# Minibinder mutations against a Comamonas STAS domain-containing protein

The target was a STAS domain-containing protein from Comamonas.

Target sequence: MTTVDLPPQLDASVAKAQLAALCRALDALPRGSVCRLNAAGVQRFDSAGLALLLACRRHAQAHGKTLHVVQWPAKLQSLAQVYGVLEWLSTPQDKSVAHAAASAV

Starting minibinder: SDIDEVIEDFEERFKEILERKLKKNGGSREAYLKARKRIEELFSDRLQFLKHLLFFSSNGFSKSEIKLLQKSIFSGLEKEVDQ

Modelled complex:
């Protein structure tokens, strides 16, 4: 079980660099690992930051890992909710009902 | 090209939502224009978000993942419009 602290700045100006760093950290983990992104320290953000987090989630999924965000600052959580992606980022991928249903057939 | 298709589908879905929401708006011309402007601004923000997501994702999203993601984005947008 691994926890990674998200940086204070999570916006368009730093998104590509932060994505590369997070993907490298994910690649170092064994398959089946759970990565928790601790958002408690995030102070400056925009929708590019949310897109970054979803891209990290997709990267983790593609490489056999799960990723979710914890310790949401209220304003960042609100942004994720109004963009319709809060559940995508807050729930572990083992709750993927669509994948489990496909496997049961 | 795949990115272009996703953006086009998103824009088509937006037009459907805009028409539906504005058809139900029985207010004055001022109320209509205000509602339209608000919906167009929300869509513009969501379109930019989707573009960032697609350009950041080196592994790409599957077609089914894109559909689920778009459904989630539009659900959030419609909820905000109804406020």
């Amino acid at each position: 079980m691994t926890t990674v602290d998200l940086p204070p700045q999570l916006d368009a100006s730093v998104a590509k660099a932060q994505l590369a760093a997070l993907c490298r950290a994910l690649d170092a983990l064994p398959r089946g690992s759970v990565c928790r992104l601790n958002a408690a320290g995030v102070q400056r953000f925009d929708s590019a930051g949310l897109a970054l987090l979803l891209a990290c989630r997709r990267h983790a999924q593609a490489h056999g890992k799960t990723l979710h965000v914890v310790q949401w600052p209220a304003k960042l959580q609100s942004l994720a909710q109004v963009y319709g992606v809060l559940e995508w980022l807050s729930t572990p991928q083992d709750k993927s009902v669509a994948h489990a249903a496909a496997s049961a057939v | 090209s795949d990115i272009d298709e996703v953006i086009e589908d998103f824009e088509e879905r937006f037009k459907e939502i805009l028409e539906r929401k504005l058809k139900k708006n029985g207010g004055s011309r001022e109320a209509y224009l205000k509602a339209r402007k608000r919906i167009e601004e929300l869509f513009s923000d969501r379109l930019q978000f989707l573009k960032h997501l697609l350009f950041f994702s080196s592994n790409g999203f599957s077609k089914s993942e894109i559909k689920l993601l778009q459904k989630s984005i539009f659900s959030g947008l419609e909820k905000e419009v109804d406020q």

All structures and outcomes described here came from computed predictions, not from measurements.

1. When introduced into the starting binder, S44K, F61W and K79N impaired predicted binding. In the binder's loop, F61 had rested against target R58, and the larger tryptophan also reached target L54. However, binder F49 lost its own contact with L54, and binder N59 left target A62. Positions 44 (helix 2) and 79 (helix 3) had no consistent target contact before or after. The starting design remained the incumbent, the best so far.

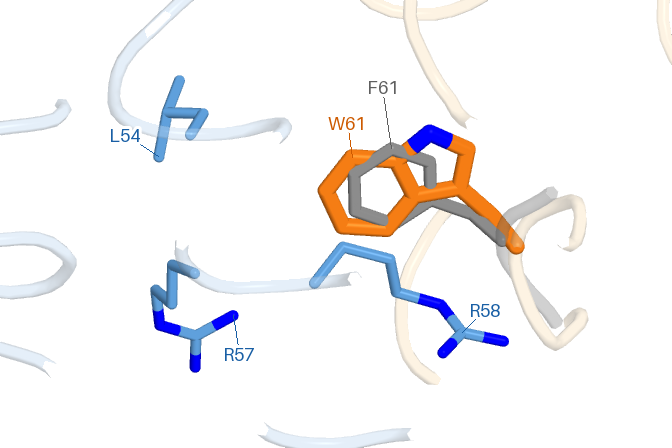
F61W beside target L54, R57 and R58, with the old side chain in gray, the new one in orange and target residues in blue. These views use one predicted model apiece and draw its polar contacts as dashes; the description keeps to bonds found in a majority of the models.

2. D45W, F49Y and L68F were predicted, relative to the incumbent, to be strongly detrimental to binding. On binder helix 2, F49 had nestled among target S47, L50, A51, L54, Y83 and V85, while D45 grazed Y83. On helix 3, L68 had met target W88. The mutant could not be placed reliably on the target. A hydroxyl may have been unwelcome in the largely nonpolar F49 pocket, but either of the other enlarged side chains could have contributed.

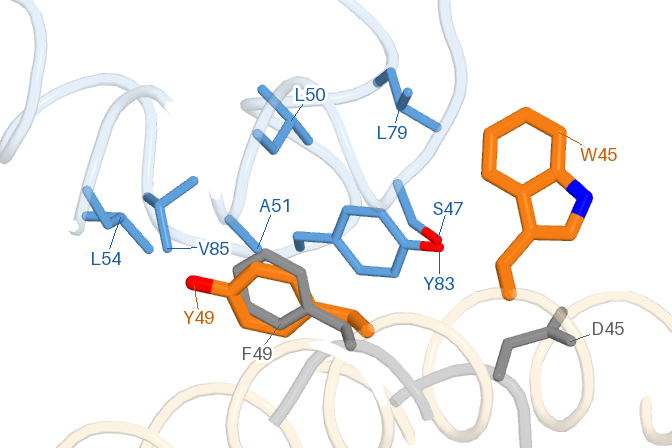
F49Y and D45W, with target residues including S47, L50, A51, L54, Y83 and V85.

3. In mutant L69F/S72A/G76Q, predicted binding was greatly diminished. All three sites lay on binder helix 3. F69 kept the contact with target W88 and added L54, while Q76 pressed against target V82, which glycine had only skimmed. A72 met target G84 but lacked the hydroxyl that had hydrogen-bonded to W88. Binder R46 also lost its hydrogen bond to the V82 backbone, so the added packing apparently did not repay the lost polar contacts.

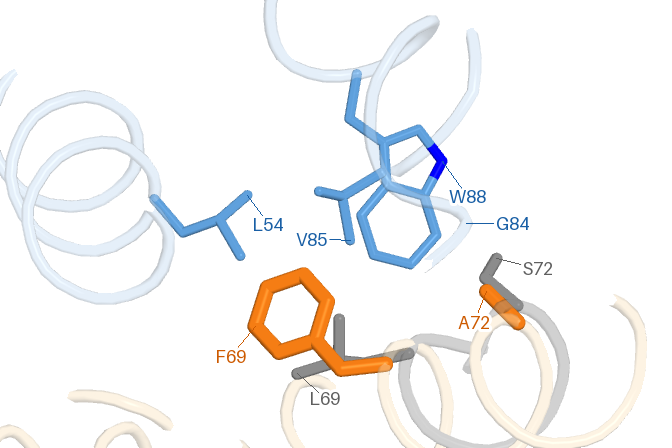
L69F and S72A near target L54, G84, V85 and W88.

4. It seemed that D45N, F61Y and I73V left predicted affinity much lower. Binder Y61 still lay against target R58 and added a hydrogen bond to the backbone of target L54. Binder positions 45 and 73 stayed at the fringe of target Y83, although D45N removed a negative charge. The only contact lost was between binder N59 and target A62, which did little to explain so large a drop.

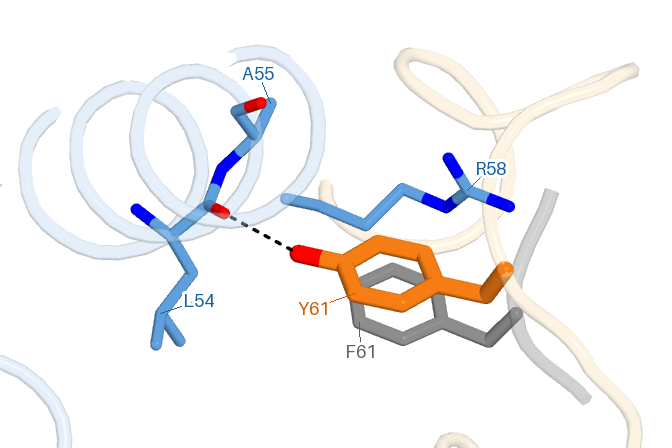
F61Y beside target L54, A55 and R58.

5. Introducing K21R, F56L and G60A improved predicted binding. On binder helix 2, L56 retained the phenylalanine's contacts with target A15, L19, A51 and L52 and added K16. In the loop, A60 lay against target R58 in place of glycine's backbone hydrogen bond. Binder L53 gained target A55, binder N59 lost target A62, and position 21 on helix 1 stayed off the interface. Leucine and alanine may have given a closer nonpolar fit, though neither was tested alone. This mutant became the incumbent, carrying all three mutations forward.

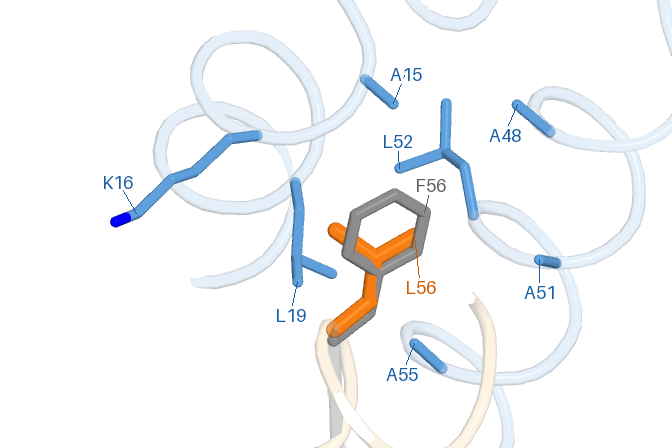
F56L among target A15, K16, L19, A48, A51, L52 and A55.

6. E65Q, L69F and I73V were computed to be far less favorable for binding than the new incumbent. On binder helix 3, E65 had formed a salt bridge with target R58, L69 had leaned on target W88, and I73 had brushed target Y83. No dependable model of the mutant complex emerged. Neutral glutamine cannot form that salt bridge, one plausible cause, and L69F had also been part of the poor result in mutant 3.

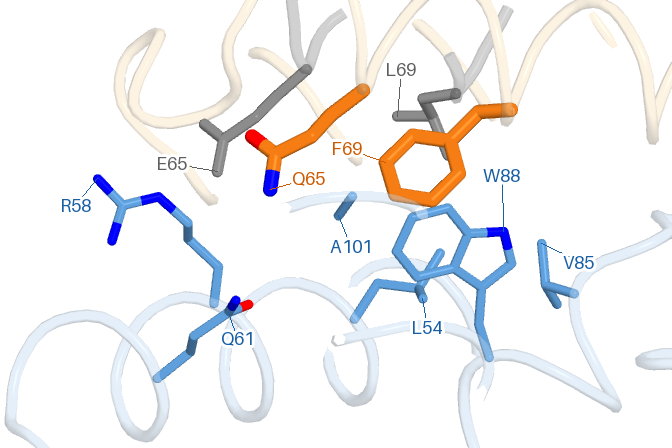
L69F and E65Q, with target residues including L54, R58, Q61 and W88.

7. Mutant N59G/F61W/E80Q showed diminished binding in the prediction. As in mutant 1, binder W61 touched target L54 and R58 while binder F49 lost L54. The salt bridge from binder E65 to R58 also disappeared, as did the contact of binder L53 with target A55, although binder R46 and L69 gained some packing. G59 and Q80 changed no contacts of their own. The bulky indole may have unsettled its neighbors.

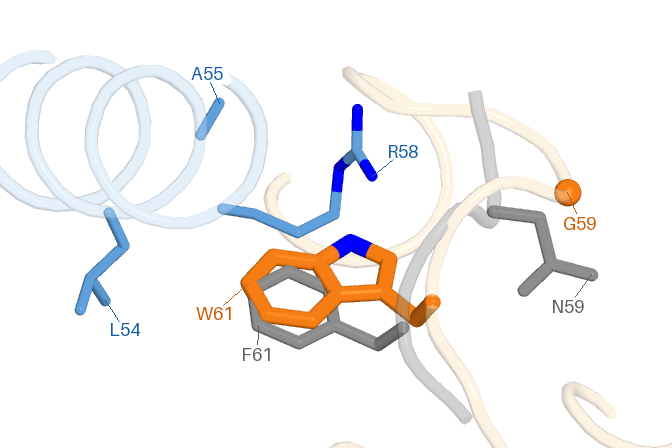
F61W and N59G near target L54, A55 and R58.

8. L53I, F61D and I73L appeared to leave modelled affinity far lower. Binder I53 kept target A51 and L54 but not A55, while L73 settled against target Y83. Despite its negative charge, D61 did not pair with target R58 and held no lasting target contact. Binder A60 and E65 lost R58 too, though binder S57 gained a hydrogen bond to it. Removing the ring at 61 may have loosened the arrangement around this arginine.

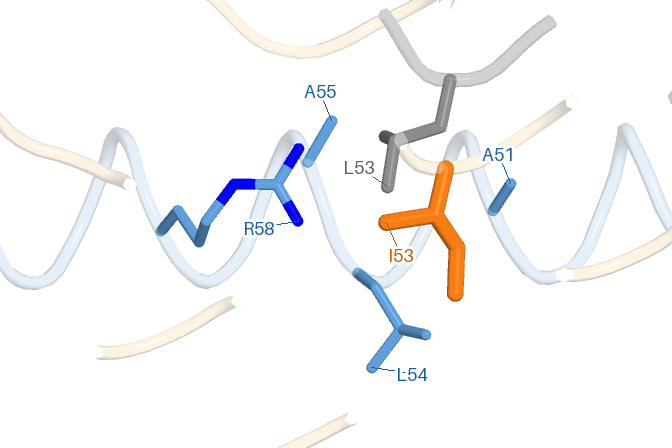
L53I beside target A51, L54, A55 and R58.

9. When placed in the incumbent, L56V, F61I and L68A impaired predicted binding. The shorter binder V56 reached only target A51, A68 scarcely reached target W88, and I61 exchanged target R58 for L54 and W88. Binder H52 gained hydrogen bonds to target S47 and the A48 backbone, but binder R46 lost its bond to target V82, and binder F49 lost target L50 and A51. The smaller side chains probably left nonpolar surface uncovered.

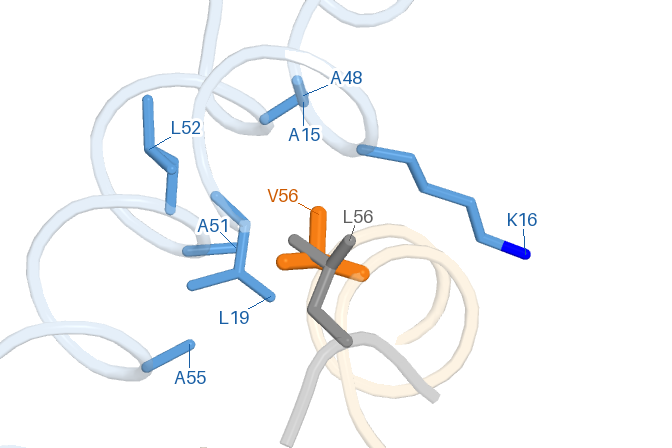
L56V among target A15, K16, L19, A48, A51, L52 and A55.

10. Relative to the incumbent, R46M, F49L and F61E were predicted to be severely detrimental to binding. Binder R46 had hydrogen-bonded to the backbone of target V82 and lain along Y83, F49 had filled the adjacent pocket, and F61 had covered target R58. The mutant's placement was too uncertain to assign new contacts. Removing a hydrogen-bond donor and two aromatic rings together plausibly took away too much support.

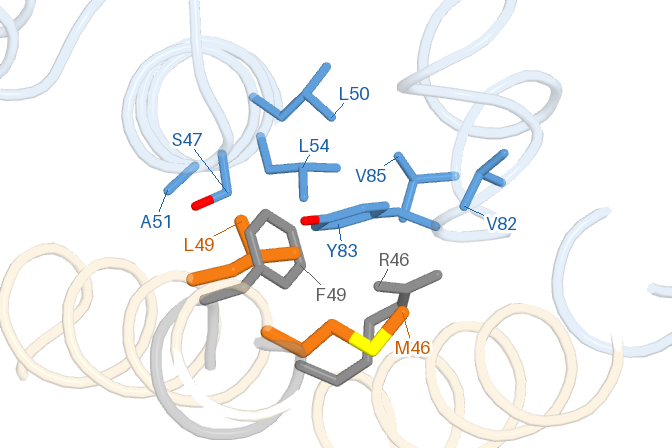
F49L and R46M, with target residues including L50, L54, V82, Y83 and V85.

11. With R46L, A60R and E65Y, computed binding was sharply diminished. Binder L46 still touched target Y83 but could not hydrogen-bond to the V82 backbone. Binder Y65 traded the salt bridge for packing against target R58 and W88 and a hydrogen bond to target R57. Binder R60 bonded to R58 through its backbone. Adding a positive charge near that arginine while removing a negative one may have outweighed the new contacts.

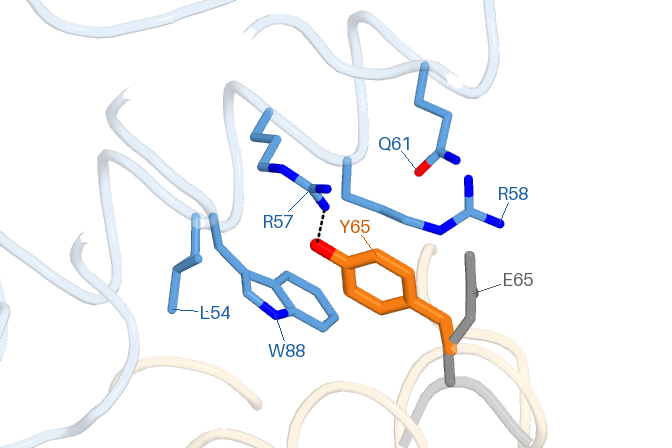
E65Y near target L54, R57, R58, Q61 and W88.

12. It seemed that F49Y, L69Q and I73V left expected affinity much lower. These mutations put polar groups where binder F49 had occupied its pocket and L69 had met target W88, and they shortened binder I73 near target Y83. The model found no convincing bound arrangement. Both mutants containing F49Y had ended this way, suggesting a pocket unsuited to the hydroxyl, though neither isolated it.

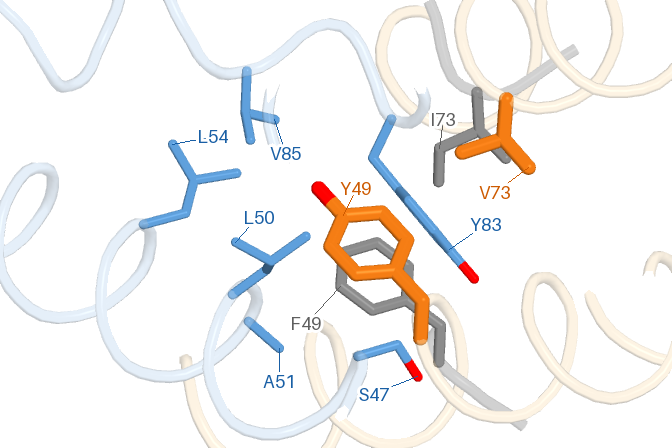
F49Y and I73V with target S47, L50, A51, L54, Y83 and V85.

13. Introducing R46Q, S57D and G76S greatly impaired predicted binding. In the incumbent, R46 had engaged target V82 and Y83, S57 on helix 2 had sat against target A55, and G76 on helix 3 had lightly touched target Q81, V82 and G84. No trustworthy complex was obtained. Glutamine's shorter reach, a charge beside A55 and crowding at position 76 were all possible causes.

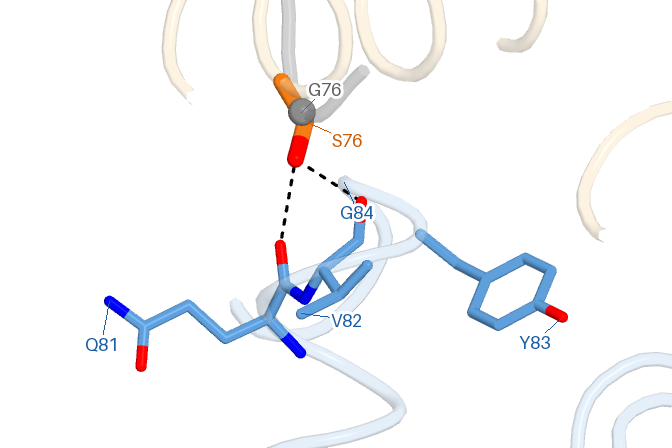
G76S near target Q81, V82, Y83 and G84.

14. H52L, L53V and L77I were predicted, relative to the incumbent, to be beneficial for binding. On binder helix 2, L52 kept the histidine's contact with target A48 and added A51, while V53 held target A51 and L54 but gave up A55. On helix 3, I77 lost a marginal contact with target V82. Leucine may have suited the alanine-lined surface better than the more polar histidine, but the gain belonged to the whole set. All three mutations were carried forward in the new incumbent.

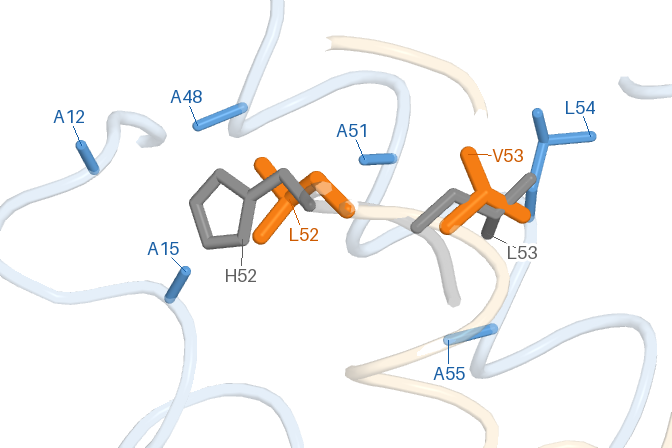
L53V and H52L, with target residues including A48, A51, L54 and A55.

15. In mutant E16A/S44K/K79N, predicted binding was diminished. Binder positions 16 (helix 1) and 44 (helix 2) made no persistent target contact in either form, and N79 lost only the lysine's faint touch on target Q81. The contacts did not explain the decline. Altered surface charge or helix stability might have mattered, and the result cautioned against blaming F61W alone for mutant 1, which shared S44K and K79N.

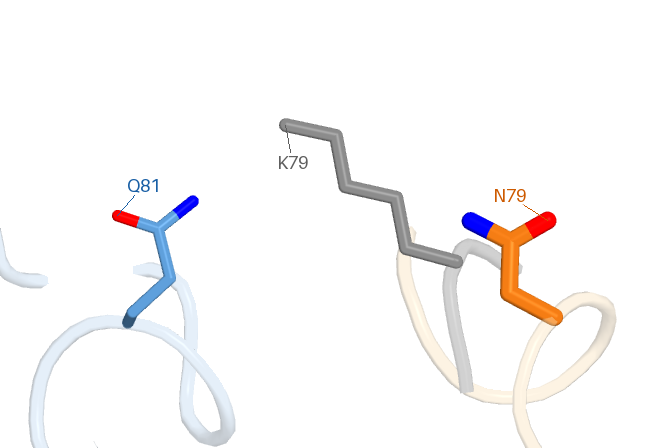
K79N beside target Q81.

16. V6A, D45E and F61W appeared to leave computed affinity lower. In this incumbent, binder D45 hydrogen-bonded to target Y83, whereas the longer E45 only grazed it. Binder W61 kept target R58 and added W88, binder A60 gained a backbone hydrogen bond to R58, and position 6 on helix 1 remained off the interface. Losing the bond to Y83 may have cost more than these additions supplied.

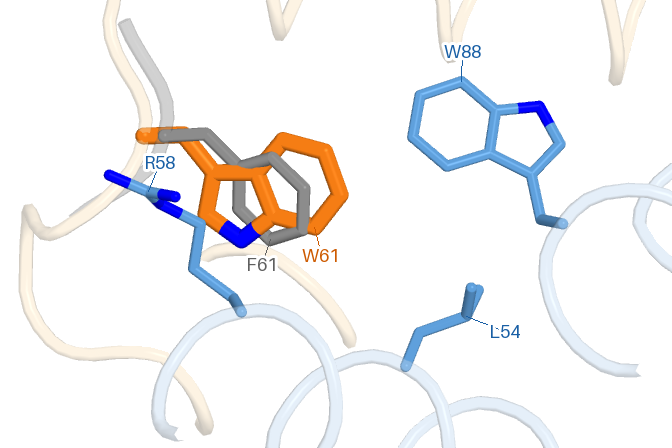
F61W beside target L54, R58 and W88.

17. When introduced together, D45L, F49M and F61W severely impaired modelled binding. The binder shifted on the target. Its L45 touched target V82 and Y83 without the hydrogen bond, M49 retained the pocket contacts except target V85, and W61 added target L54. Despite some gains elsewhere, binder L56 lost target L19, A60 lost target R58, and S72 lost its bond to target W88. Flexible methionine may have located helix 2 less firmly than a rigid ring.

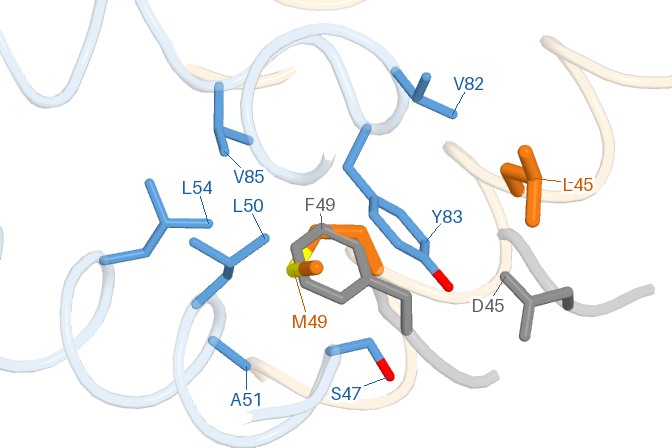
F49M and D45L, with target residues including L50, L54, V82, Y83 and V85.

18. Against the incumbent, L56A, F61M and L69T were predicted to be detrimental to binding. Binder A56 no longer reached target L19 or A51, and M61 moved from target R58 to L54 and W88. Binder T69 hydrogen-bonded to target W88 and the G84 backbone. The binder again shifted, and its F49 lost target A51 and L54. The new polar contacts apparently did not compensate for thinner packing along helix 2.

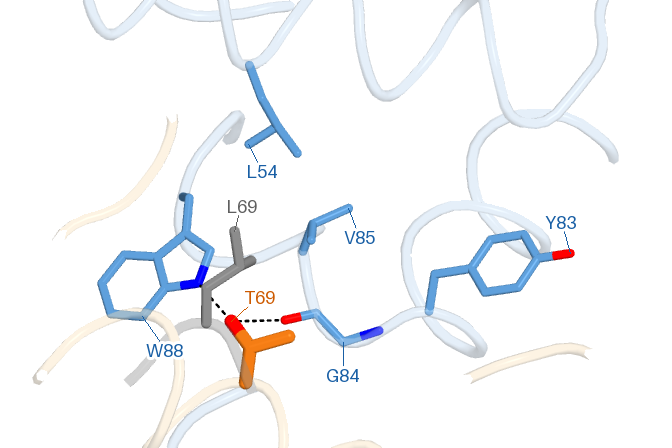
L69T near target L54, Y83, G84, V85 and W88.

The best design overall was mutant 14, which carried K21R, H52L, L53V, F56L, G60A and L77I. Its predicted binding was far better than that of the starting design, and its interface was modelled with confidence.

Final sequence: SDIDEVIEDFEERFKEILERRLKKNGGSREAYLKARKRIEELFSDRLQFLKLVLFLSSNAFSKSEIKLLQKSIFSGIEKEVDQ

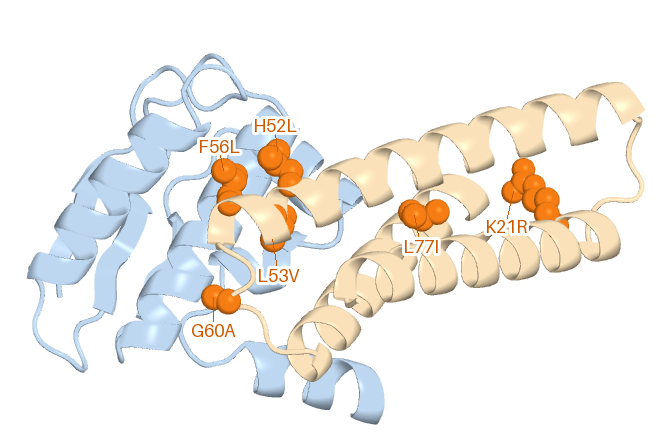
The whole final complex, with the target in pale blue, the binder in pale orange and side chains that differ from the start as orange spheres.

For this target, the predictions favored a nonpolar face on binder helix 2, flanked by specific polar contacts. Because mutations always came in groups, the preferences at single positions remained inferences. At the center, binder position 49 did best as phenylalanine, in the pocket formed by target S47, L50, A51, L54, Y83 and V85. Beside it, the aliphatic binder residues L52, V53 and L56 covered target L19, A48, A51 and L54.

Around that core, the models favored aspartate at binder position 45 and arginine at 46, hydrogen-bonding to target Y83 and the V82 backbone respectively. Target R58 was best served by a salt bridge from binder E65, with small side chains at 57 and 60 and phenylalanine at 61 around it. Target W88 was best served by leucines at binder positions 68 and 69 and a hydrogen bond from binder S72.

The predictions argued against replacing binder F49 or F61, shrinking position 56 below leucine, or giving up the polar contacts of binder D45, R46, E65 and S72. Extra contacts from larger side chains repeatedly failed to improve predicted binding when established ones were lost.